# Fitting a nanobody to a response regulator

How can a binder cover oily side chains while accommodating the charged and polar groups beside them? This site on a response regulator from a Flavobacteriales bacterium poses that problem, mixing aromatic rings and leucine with glutamate, arginine and serine across helices and loops.

Target sequence: MATRVFNLGTDPDRPVVLFVDDDAGNRQAFHATFRRSFEVLTASGFEEAWQFLSNRPVDVIITDQRMPGTTGSQLLSLVRERFPQVRRMLVTAYSDIQAVIDAVNLGGVTNYIAKPWDPGRLEALVMAAHAEVKAERQREQFTQQLVEANRQLEFALRQRLLS

Starting nanobody (VHH): QVQLQESGGGLVQPGGSLRLSCAASGFTFSKHIMYWVRQAPEKGLEWVSTISSKGDETLYKESVKGRFTVSRDNAKNTLYLQMNSLKPEDAAQYYCATGSSGSNSPSFEYRGQGTQVTVSS

Here is the predicted structure of the unmutated complex.
């Protein structure tokens, strides 16, 4: 499997953001607002969102809380279980206390985004979360390199002791 | 090697009920999100329901919500689908499904042979 190719695209630091909302107008508005800042994916509910998450890298998922069939907090609980490194953000009305309670009880969210969201604040939040994900991936890659180097050293030492 | 075997299908009248079972082996069942999917003749695979690894979160396709209930018994490595108020449009081959953990694999990568649900007129 090819890993992420660092020389693809014109801006390799642009986060991949999956925005989930059942309203097509909201999805279009999000895409138009952030297409220059993020690589934007949109989904109308669980099935589409899960297809993106299963088949390609996603850095941040942002979901509306109130959707037919599936709440945002239910979706994020499953994302935490299957894709724990994806940053999870919930969009909710300021006064929707039950949505906050559900998010705490069903799965941790990284951030809450109050409606109506401000494009500048949302962009800053996503970029901060992306920086944290990127740093975690780099630490994991370094750890894996250390483990592999240690295995190679152990193999080389055993070969010399047997010879 | 993941093995899934569905059972419990059959012929029922509209409004009837069936309970499907899925016996799982060859993987750590209690650590996997499980899915029910279905396929009618000459149609694509359709997602029906999802249940978290611990069974504490369940999701349903809108058209079956309130009529179908997914559950699991992790001690018995068994997934269930209780189907009530069955309609002709529910007639399909039903499969339980799961994907590989920790990889870029499709969510429905592994499926059993399926069990047929027929809703007669």
């Amino acid at each position: 499997m090819a890993t992420r190719v660092f020389n693809l695209g014109t801006d390799p630091d642009r986060p991949v953001v999956l925005f989930v909302d059942d309203d097509a107008g909201n999805r279009q508005a999000f895409h138009a607002t952030f297409r220059r800042s993020f690589e934007v994916l949109t989904a109308s509910g669980f099935e589409e969102a899960w297809q993106f998450l299963s088949n390609r890298p996603v850095d941040v998922i942002i979901t509306d809380q109130r959707m037919p069939g599936t709440t945002g907090s239910q979706l994020l609980s499953l994302v935490r279980e299957r894709f724990p490194q994806v940053r999870r953000m919930l969009v909710t009305a300021y006064s929707d206390i039950q949505a906050v309670i559900d998010a705490v009880n069903l799965g941790g969210v990284t951030n809450y985004i109050a409606k109506p969201w401000d494009p500048g604040r949302l962009e800053a939040l996503v970029m901060a979360a992306h920086a944290e994900v990127k740093a975690e991936r780099q630490r994991e890659q370094f750890t894996q390199q250390l483990v592999e180097a240690n295995r190679q050293l152990e193999f080389a030492l055993r070969q010399r002791l047997l010879s | 090697q993941v093995q899934l075997q569905e059972s419990g299908g059959g012929l029922v009248q509209p409004g009837g009920s069936l309970r499907l079972s899925c016996a799982a082996s060859g993987f750590t069942f209690s650590k996997h999100i499980m899915y029910w999917v279905r396929q009618a003749p000459e149609k694509g695979l359709e997602w029906v329901s999802t249940i978290s690894s611990k069974g504490d979160e369940t999701l349903y396709k809108e058209s079956v919500k309130g009529r179908f209930t997914v559950s699991r018994d992790n001690a018995k490595n068994t997934l269930y689908l209780q189907m009530n108020s069955l309609k002709p449009e529910d007639a399909a081959q039903y499969y339980c499904a799961t994907g590989s953990s920790g990889s870029n694999s499709p969510s429905f990568e592994y499926r059993g042979q399926g069990t047929q649900v027929t809703v007669s007129s």

Every structure and outcome here is computed rather than measured. Numbering is sequential along each chain, without an antibody scheme. Each trial edits the parent sequence, meaning the best binder so far.

## 1. S107L

Problem: Binder Ser107, in CDR3, hydrogen-bonds to target Trp50 and Ser54. Does S107L render the binder less effective in the prediction?

Solution: Yes, far less effective, and the edit is dropped. No reliable pose emerges. Leucine's side chain cannot form those bonds, and its bulk may fit poorly against this helix.

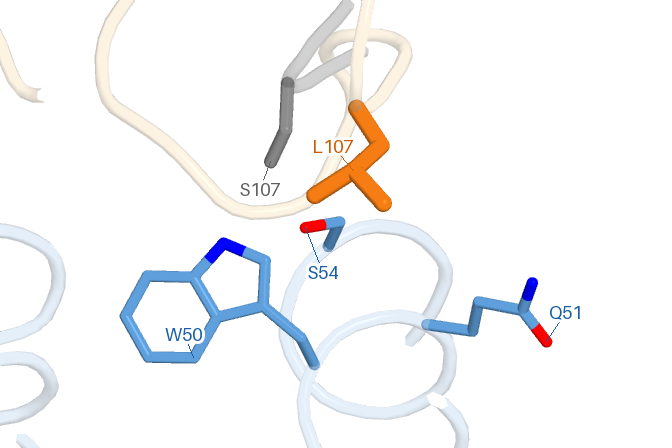
S107L near target Trp50, Gln51 and Ser54, with the old side chain gray, the new one orange and target residues blue. Here and below, any dashes link polar atoms that lie close in one sampled model; a bond that most other predictions lack is treated as absent in the text.

## 2. L59N + S103Y

Problem: CDR2 Leu59 rests against target Phe46, Thr70 and Leu78, while CDR3 Ser103 grazes target Arg82. What does L59N + S103Y do to predicted binding?

Solution: It weakens it greatly, so the parent sequence stays. The binder's placement becomes uncertain. Polar asparagine probably suits this hydrophobic patch poorly, although neither edit is tested alone.

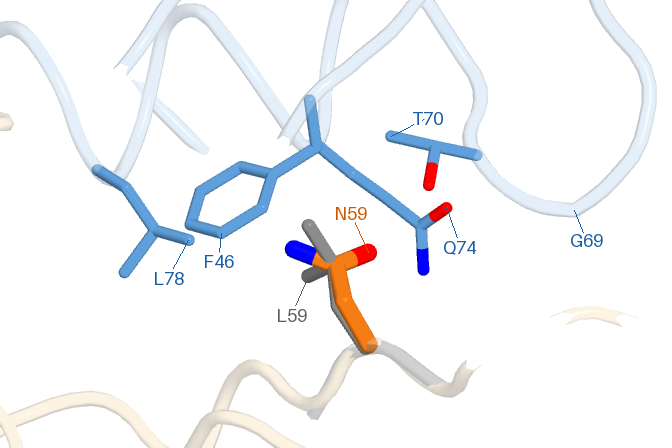
L59N laid onto the earlier pose, near target Phe46, Thr70 and Leu78.

## 3. N104Y

Problem: CDR3 Asn104 only brushes target Ser54. Is N104Y expected to make the binder stickier?

Solution: No, about equally sticky, and the edit is not kept. Tyrosine reaches target Asn7, Arg56 and Pro57, but this broader contact brings no clear advantage.

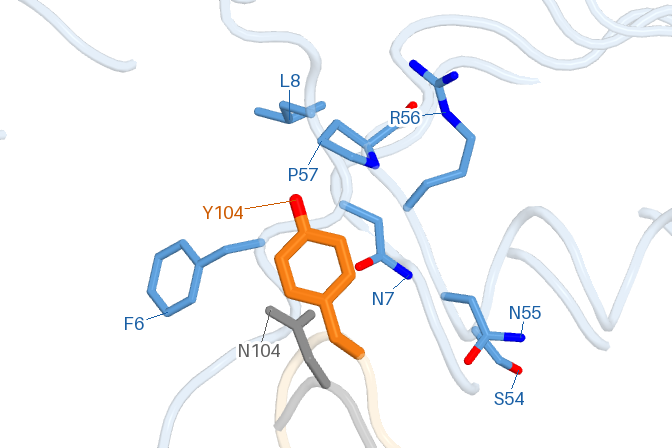
N104Y near target Asn7, Ser54, Arg56 and Pro57.

## 4. N104L

Problem: Binder Asn104 still lies lightly against target Ser54. Does N104L weaken or strengthen modelled binding?

Solution: It weakens it sharply, and asparagine stays. No dependable pose is found. Since the larger tyrosine is tolerated, leucine's shape or lack of a polar group is a likelier cause than size.

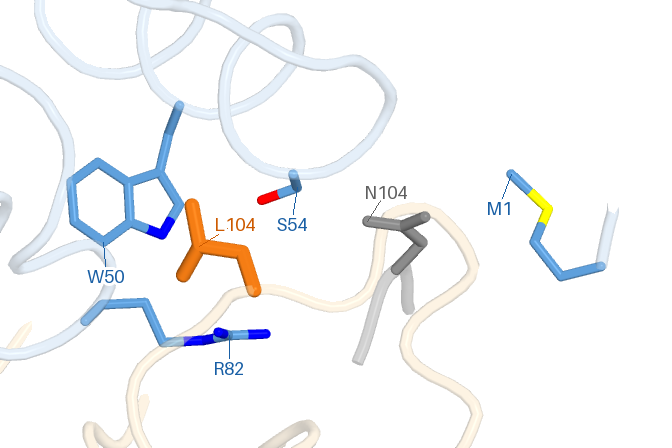
N104L laid onto the earlier pose, near target Trp50, Ser54 and Arg82.

## 5. S103Y + N104Y

Problem: Binder Ser103 and Asn104 skim target Arg82 and Ser54, respectively. After S103Y + N104Y, is the binder predicted to attach better?

Solution: Yes, better, and both edits enter the parent sequence. Tyr103 grazes target Phe83, Tyr104 brushes target Ser54 and Pro57, and binder Ser105 gains a hydrogen bond to target Arg82. With such light contact, the rings may act by shaping CDR3. N104Y alone is neutral, which points to S103Y or the combination.

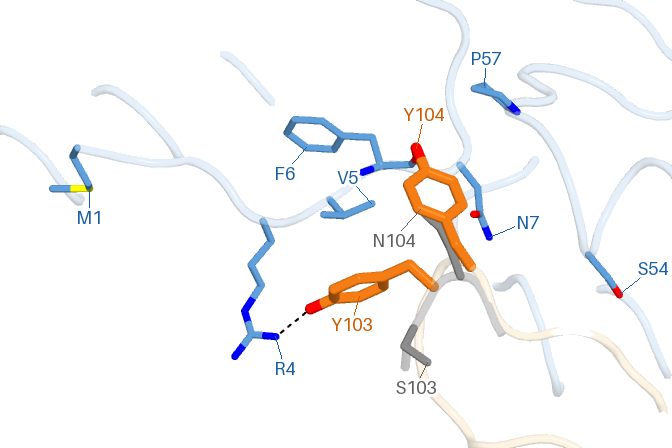
S103Y + N104Y near target Asn7, Ser54 and Pro57.

## 6. S52R

Problem: CDR2 Ser52 just reaches target Leu78 and Glu81. Is S52R predicted to render the binder less effective?

Solution: Yes, much less effective, so serine stays. Arginine lies against both target residues and forms a salt bridge with Glu81. These contacts do not explain the loss, though crowding is a possibility.

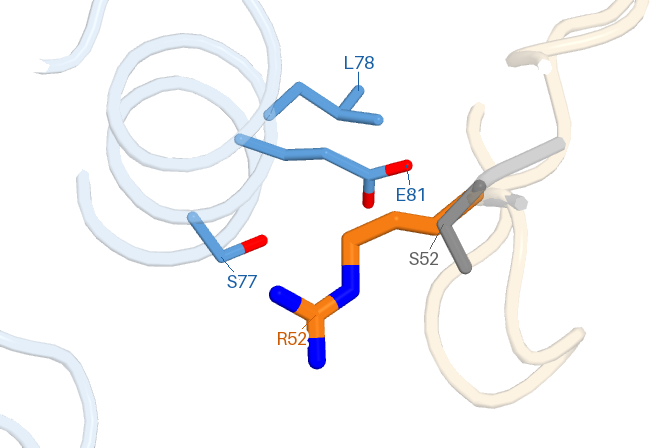
S52R near target Ser77, Leu78 and Glu81.

## 7. L59Q + Y104F

Problem: Binder Leu59 now contacts target Phe46, Thr70, Gln74 and Leu78, while binder Tyr104 brushes target Ser54 and Pro57. What does L59Q + Y104F do to computed binding?

Solution: It weakens it severely, and neither edit is kept. The pose is unresolved. Placing an amide on the hydrophobic patch could be responsible, as could removing the tyrosine hydroxyl.

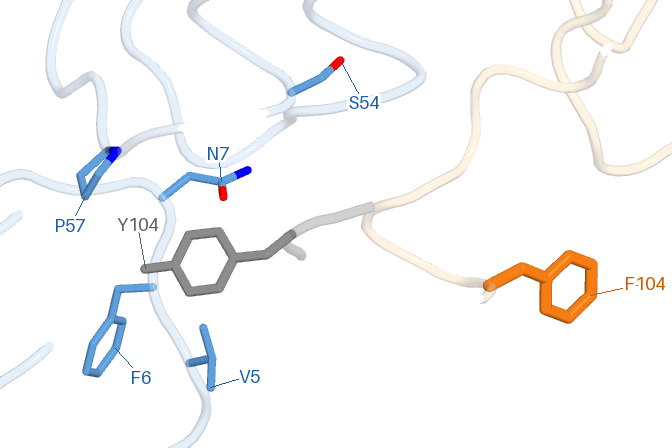
Y104F laid onto the earlier pose, near target Asn7, Ser54 and Pro57.

## 8. S52H

Problem: Binder Ser52 makes only glancing contact with target Leu78 and Glu81. Does S52H make the modelled binder stickier?

Solution: No, far less sticky, and serine remains. The binder cannot be placed with confidence. Both histidine and arginine fare badly here, suggesting that the position needs a small side chain.

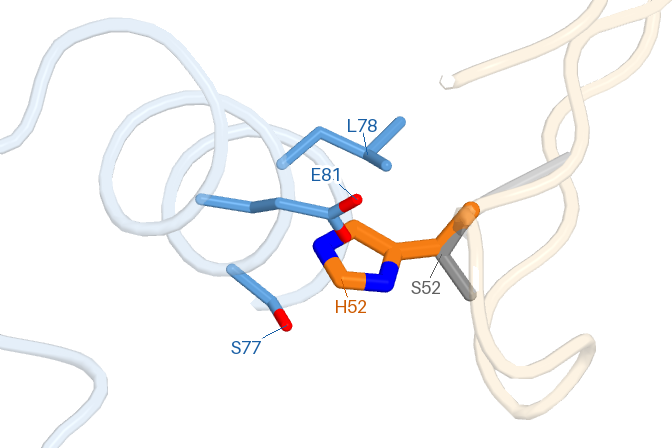
S52H laid onto the earlier pose, near target Ser77, Leu78 and Glu81.

## 9. Y103V + P106Y

Problem: In CDR3, Tyr103 grazes target Phe83, and Pro106 skims target Ser54 and Asn55. Does Y103V + P106Y weaken or strengthen predicted binding?

Solution: It weakens it greatly, leaving the parent sequence unchanged. No trustworthy pose results. Losing either the aromatic ring at 103 or proline's backbone restraint at 106 may disturb the loop.

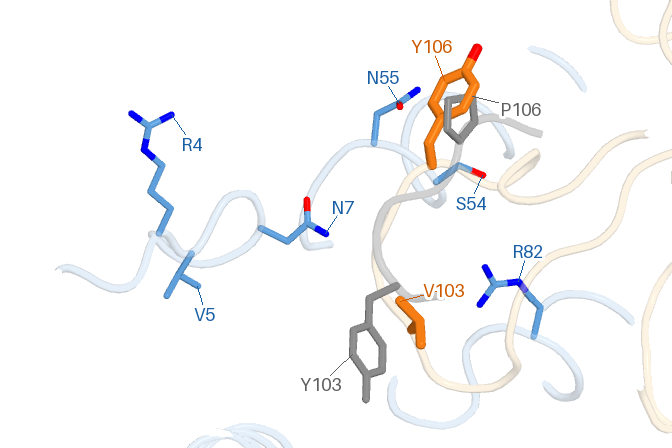
Y103V + P106Y near target Ser54, Asn55 and Arg82.

## 10. Y104M

Problem: Binder Tyr104 lightly touches target Ser54 and Pro57. After Y104M, is the binder expected to attach better?

Solution: No, far less well, so tyrosine stays. The arrangement of the complex is uncertain. Methionine, like leucine, lacks the flat, hydrogen-bonding character shared by asparagine and tyrosine, which may matter here.

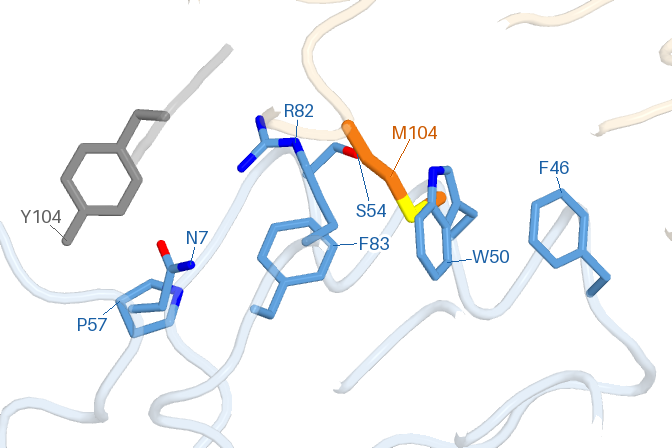
Y104M laid onto the earlier pose, near target Asn7, Ser54 and Pro57.

## 11. G102E

Problem: CDR3 Gly102 hydrogen-bonds through its backbone to target Arg82. Does G102E render the binder less effective in the prediction?

Solution: No, more effective, and Glu102 is carried forward. Its backbone bond persists. Binder Ser105 gains a backbone-to-backbone hydrogen bond with target Ser54, while framework Trp47 loses a backbone hydrogen bond to target Glu47. No salt bridge appears for Glu102, so the benefit may come from replacing flexible glycine and steadying the loop.

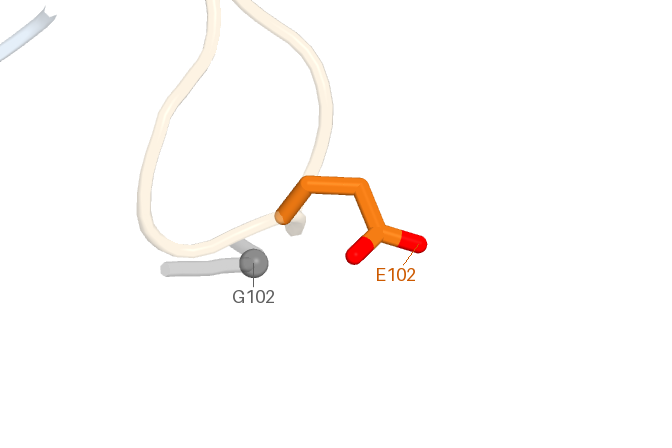
G102E, with no target residue close enough to be drawn.

## 12. I33Y + Y103R

Problem: CDR1 Ile33 nestles against target Leu78, Glu81 and Arg82. Binder Tyr103 now rests on target Phe83 and makes a backbone hydrogen bond to target Arg82. What does I33Y + Y103R do to modelled binding?

Solution: It weakens it sharply, and both edits are dropped. No credible pose remains. Tyrosine may be too bulky at 33, or the new arginine may be repelled by target Arg82; this trial cannot separate the two.

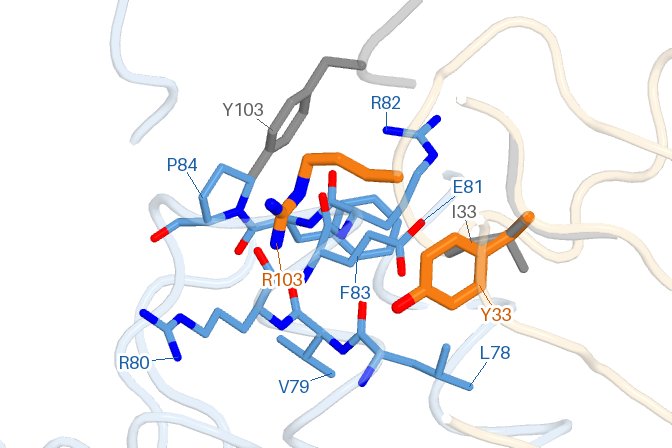
I33Y + Y103R laid onto the earlier pose, near target Leu78, Glu81, Arg82 and Phe83.

## 13. S105I

Problem: CDR3 Ser105 hydrogen-bonds to target Arg82 and, backbone to backbone, to target Ser54. Is S105I predicted to make the binder stickier?

Solution: No, much less sticky, so serine stays. The pose becomes unreliable. Isoleucine removes the hydroxyl, and its branching close to the backbone may keep the loop from approaching the target.

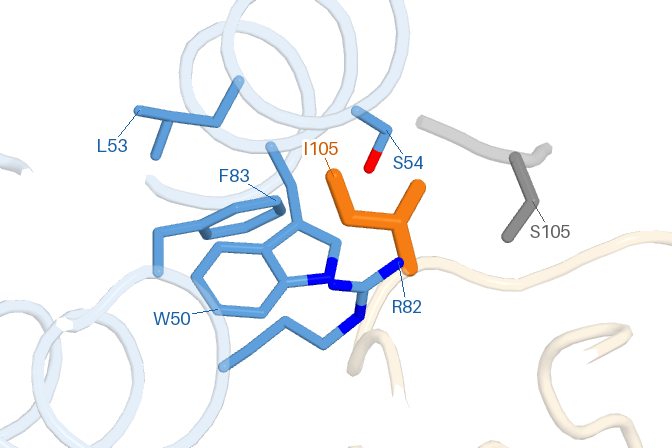
S105I laid onto the earlier pose, near target Trp50, Ser54 and Arg82.

## 14. I33E + E57L

Problem: Binder Ile33 contacts target Leu78, Glu81 and Arg82. CDR2 Glu57 lies against target Gln74 and Ser77, hydrogen-bonding to the former. Does I33E + E57L weaken or strengthen computed binding?

Solution: It weakens it severely, and the parent sequence stands. No convincing complex is obtained. Burying a carboxylate near target Leu78 and acidic Glu81 is plausibly costly, though E57L may contribute.

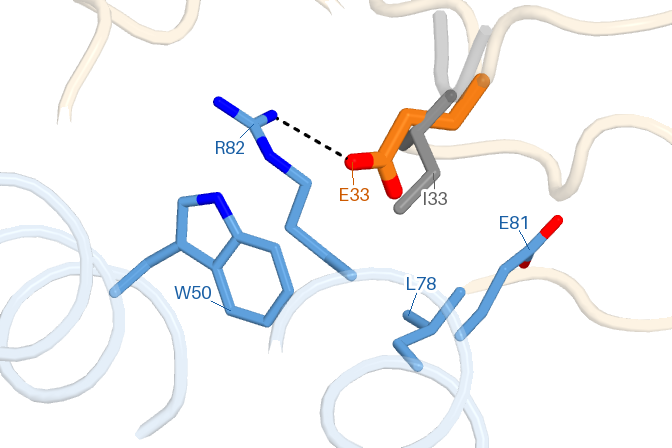
I33E near target Trp50, Leu78, Glu81 and Arg82.

## 15. E57I + S107P

Problem: Binder Glu57 hydrogen-bonds to target Gln74 and touches target Ser77, while binder Ser107 hydrogen-bonds to target Trp50 and Ser54. After E57I + S107P, is the binder predicted to attach better?

Solution: Yes, better, and both edits are kept. Ile57 packs against target Gln74, Ser77, Leu78 and Leu106, and Pro107 against target Trp50, Gln51 and Ser54. Binder Ile33 gains contact with target Trp50. Meanwhile, binder Thr50 loses contact with target Leu78, and binder Lys65 loses its hydrogen bond to the backbone of target Gly69.

Nonpolar packing apparently outweighs the lost hydrogen bonds, and compact proline may fit where leucine does not. Neither edit can be credited alone.

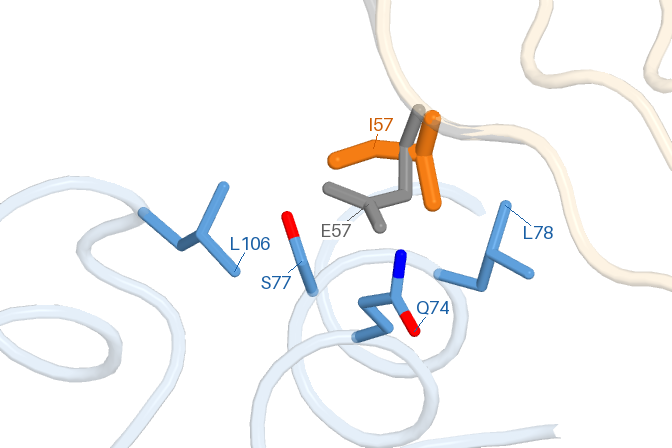
E57I near target Gln74, Ser77, Leu78 and Leu106.

## 16. L59Y + Y103P

Problem: Binder Leu59 covers target Phe46, Thr70 and Leu78. Binder Tyr103 meets target Phe83 and bonds through its backbone to target Arg82. Is L59Y + Y103P expected to render the binder less effective?

Solution: Yes, far less effective, and neither edit is retained. The binder has no well-defined placement. Tyrosine may overfill the space at 59, or proline may distort CDR3 while removing its aromatic contact at 103.

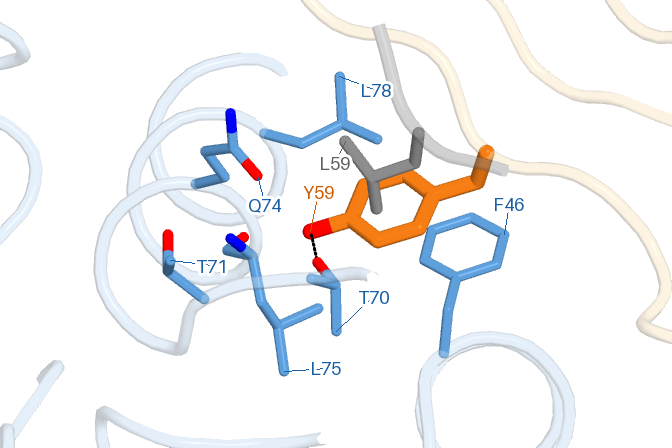
L59Y near target Phe46, Thr70, Gln74 and Leu78.

## The resulting design

The best design comes from trial 15 and carries E57I + G102E + S103Y + N104Y + S107P. It ranks far above the start, and its interface is predicted with confidence.

Final sequence: QVQLQESGGGLVQPGGSLRLSCAASGFTFSKHIMYWVRQAPEKGLEWVSTISSKGDITLYKESVKGRFTVSRDNAKNTLYLQMNSLKPEDAAQYYCATGSSEYYSPPFEYRGQGTQVTVSS

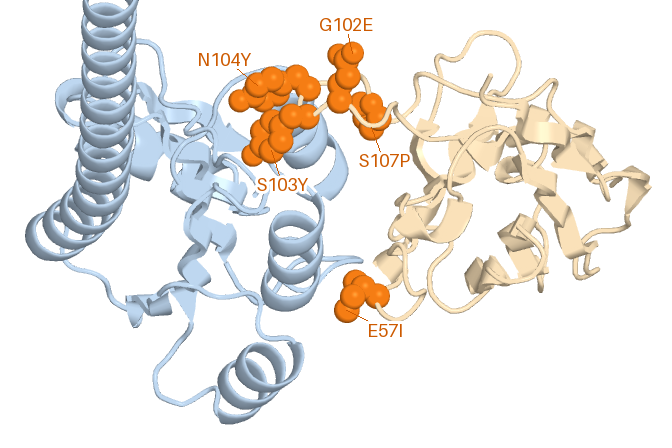
The final complex, with the target pale blue, the binder pale orange and side chains that differ from the start as orange spheres.

## What this target wants

The predictions favor aliphatic side chains at binder positions 33, 57 and 59, gathered around target Leu78. Binder Trp47 and Thr50 help cover target Phe46, while binder Tyr35 and compact Pro107 meet target Trp50. Binder Ser53 supplies hydrogen bonds to target Glu81.

In CDR3, they favor backbone hydrogen bonds from Glu102 and Tyr103 to target Arg82, and from small Ser105 to target Ser54. Tyrosines suit positions 103 and 104, the first lying against target Phe83 and the second against target Ser54, Arg56 and Pro57.

Single edits argue against bulk at binder positions 52 and 105, leucine or methionine at 104, and leucine at 107. Polar or aromatic replacements at 33 and 59, and removal of Tyr103, also look unfavorable, but that evidence comes only from paired edits.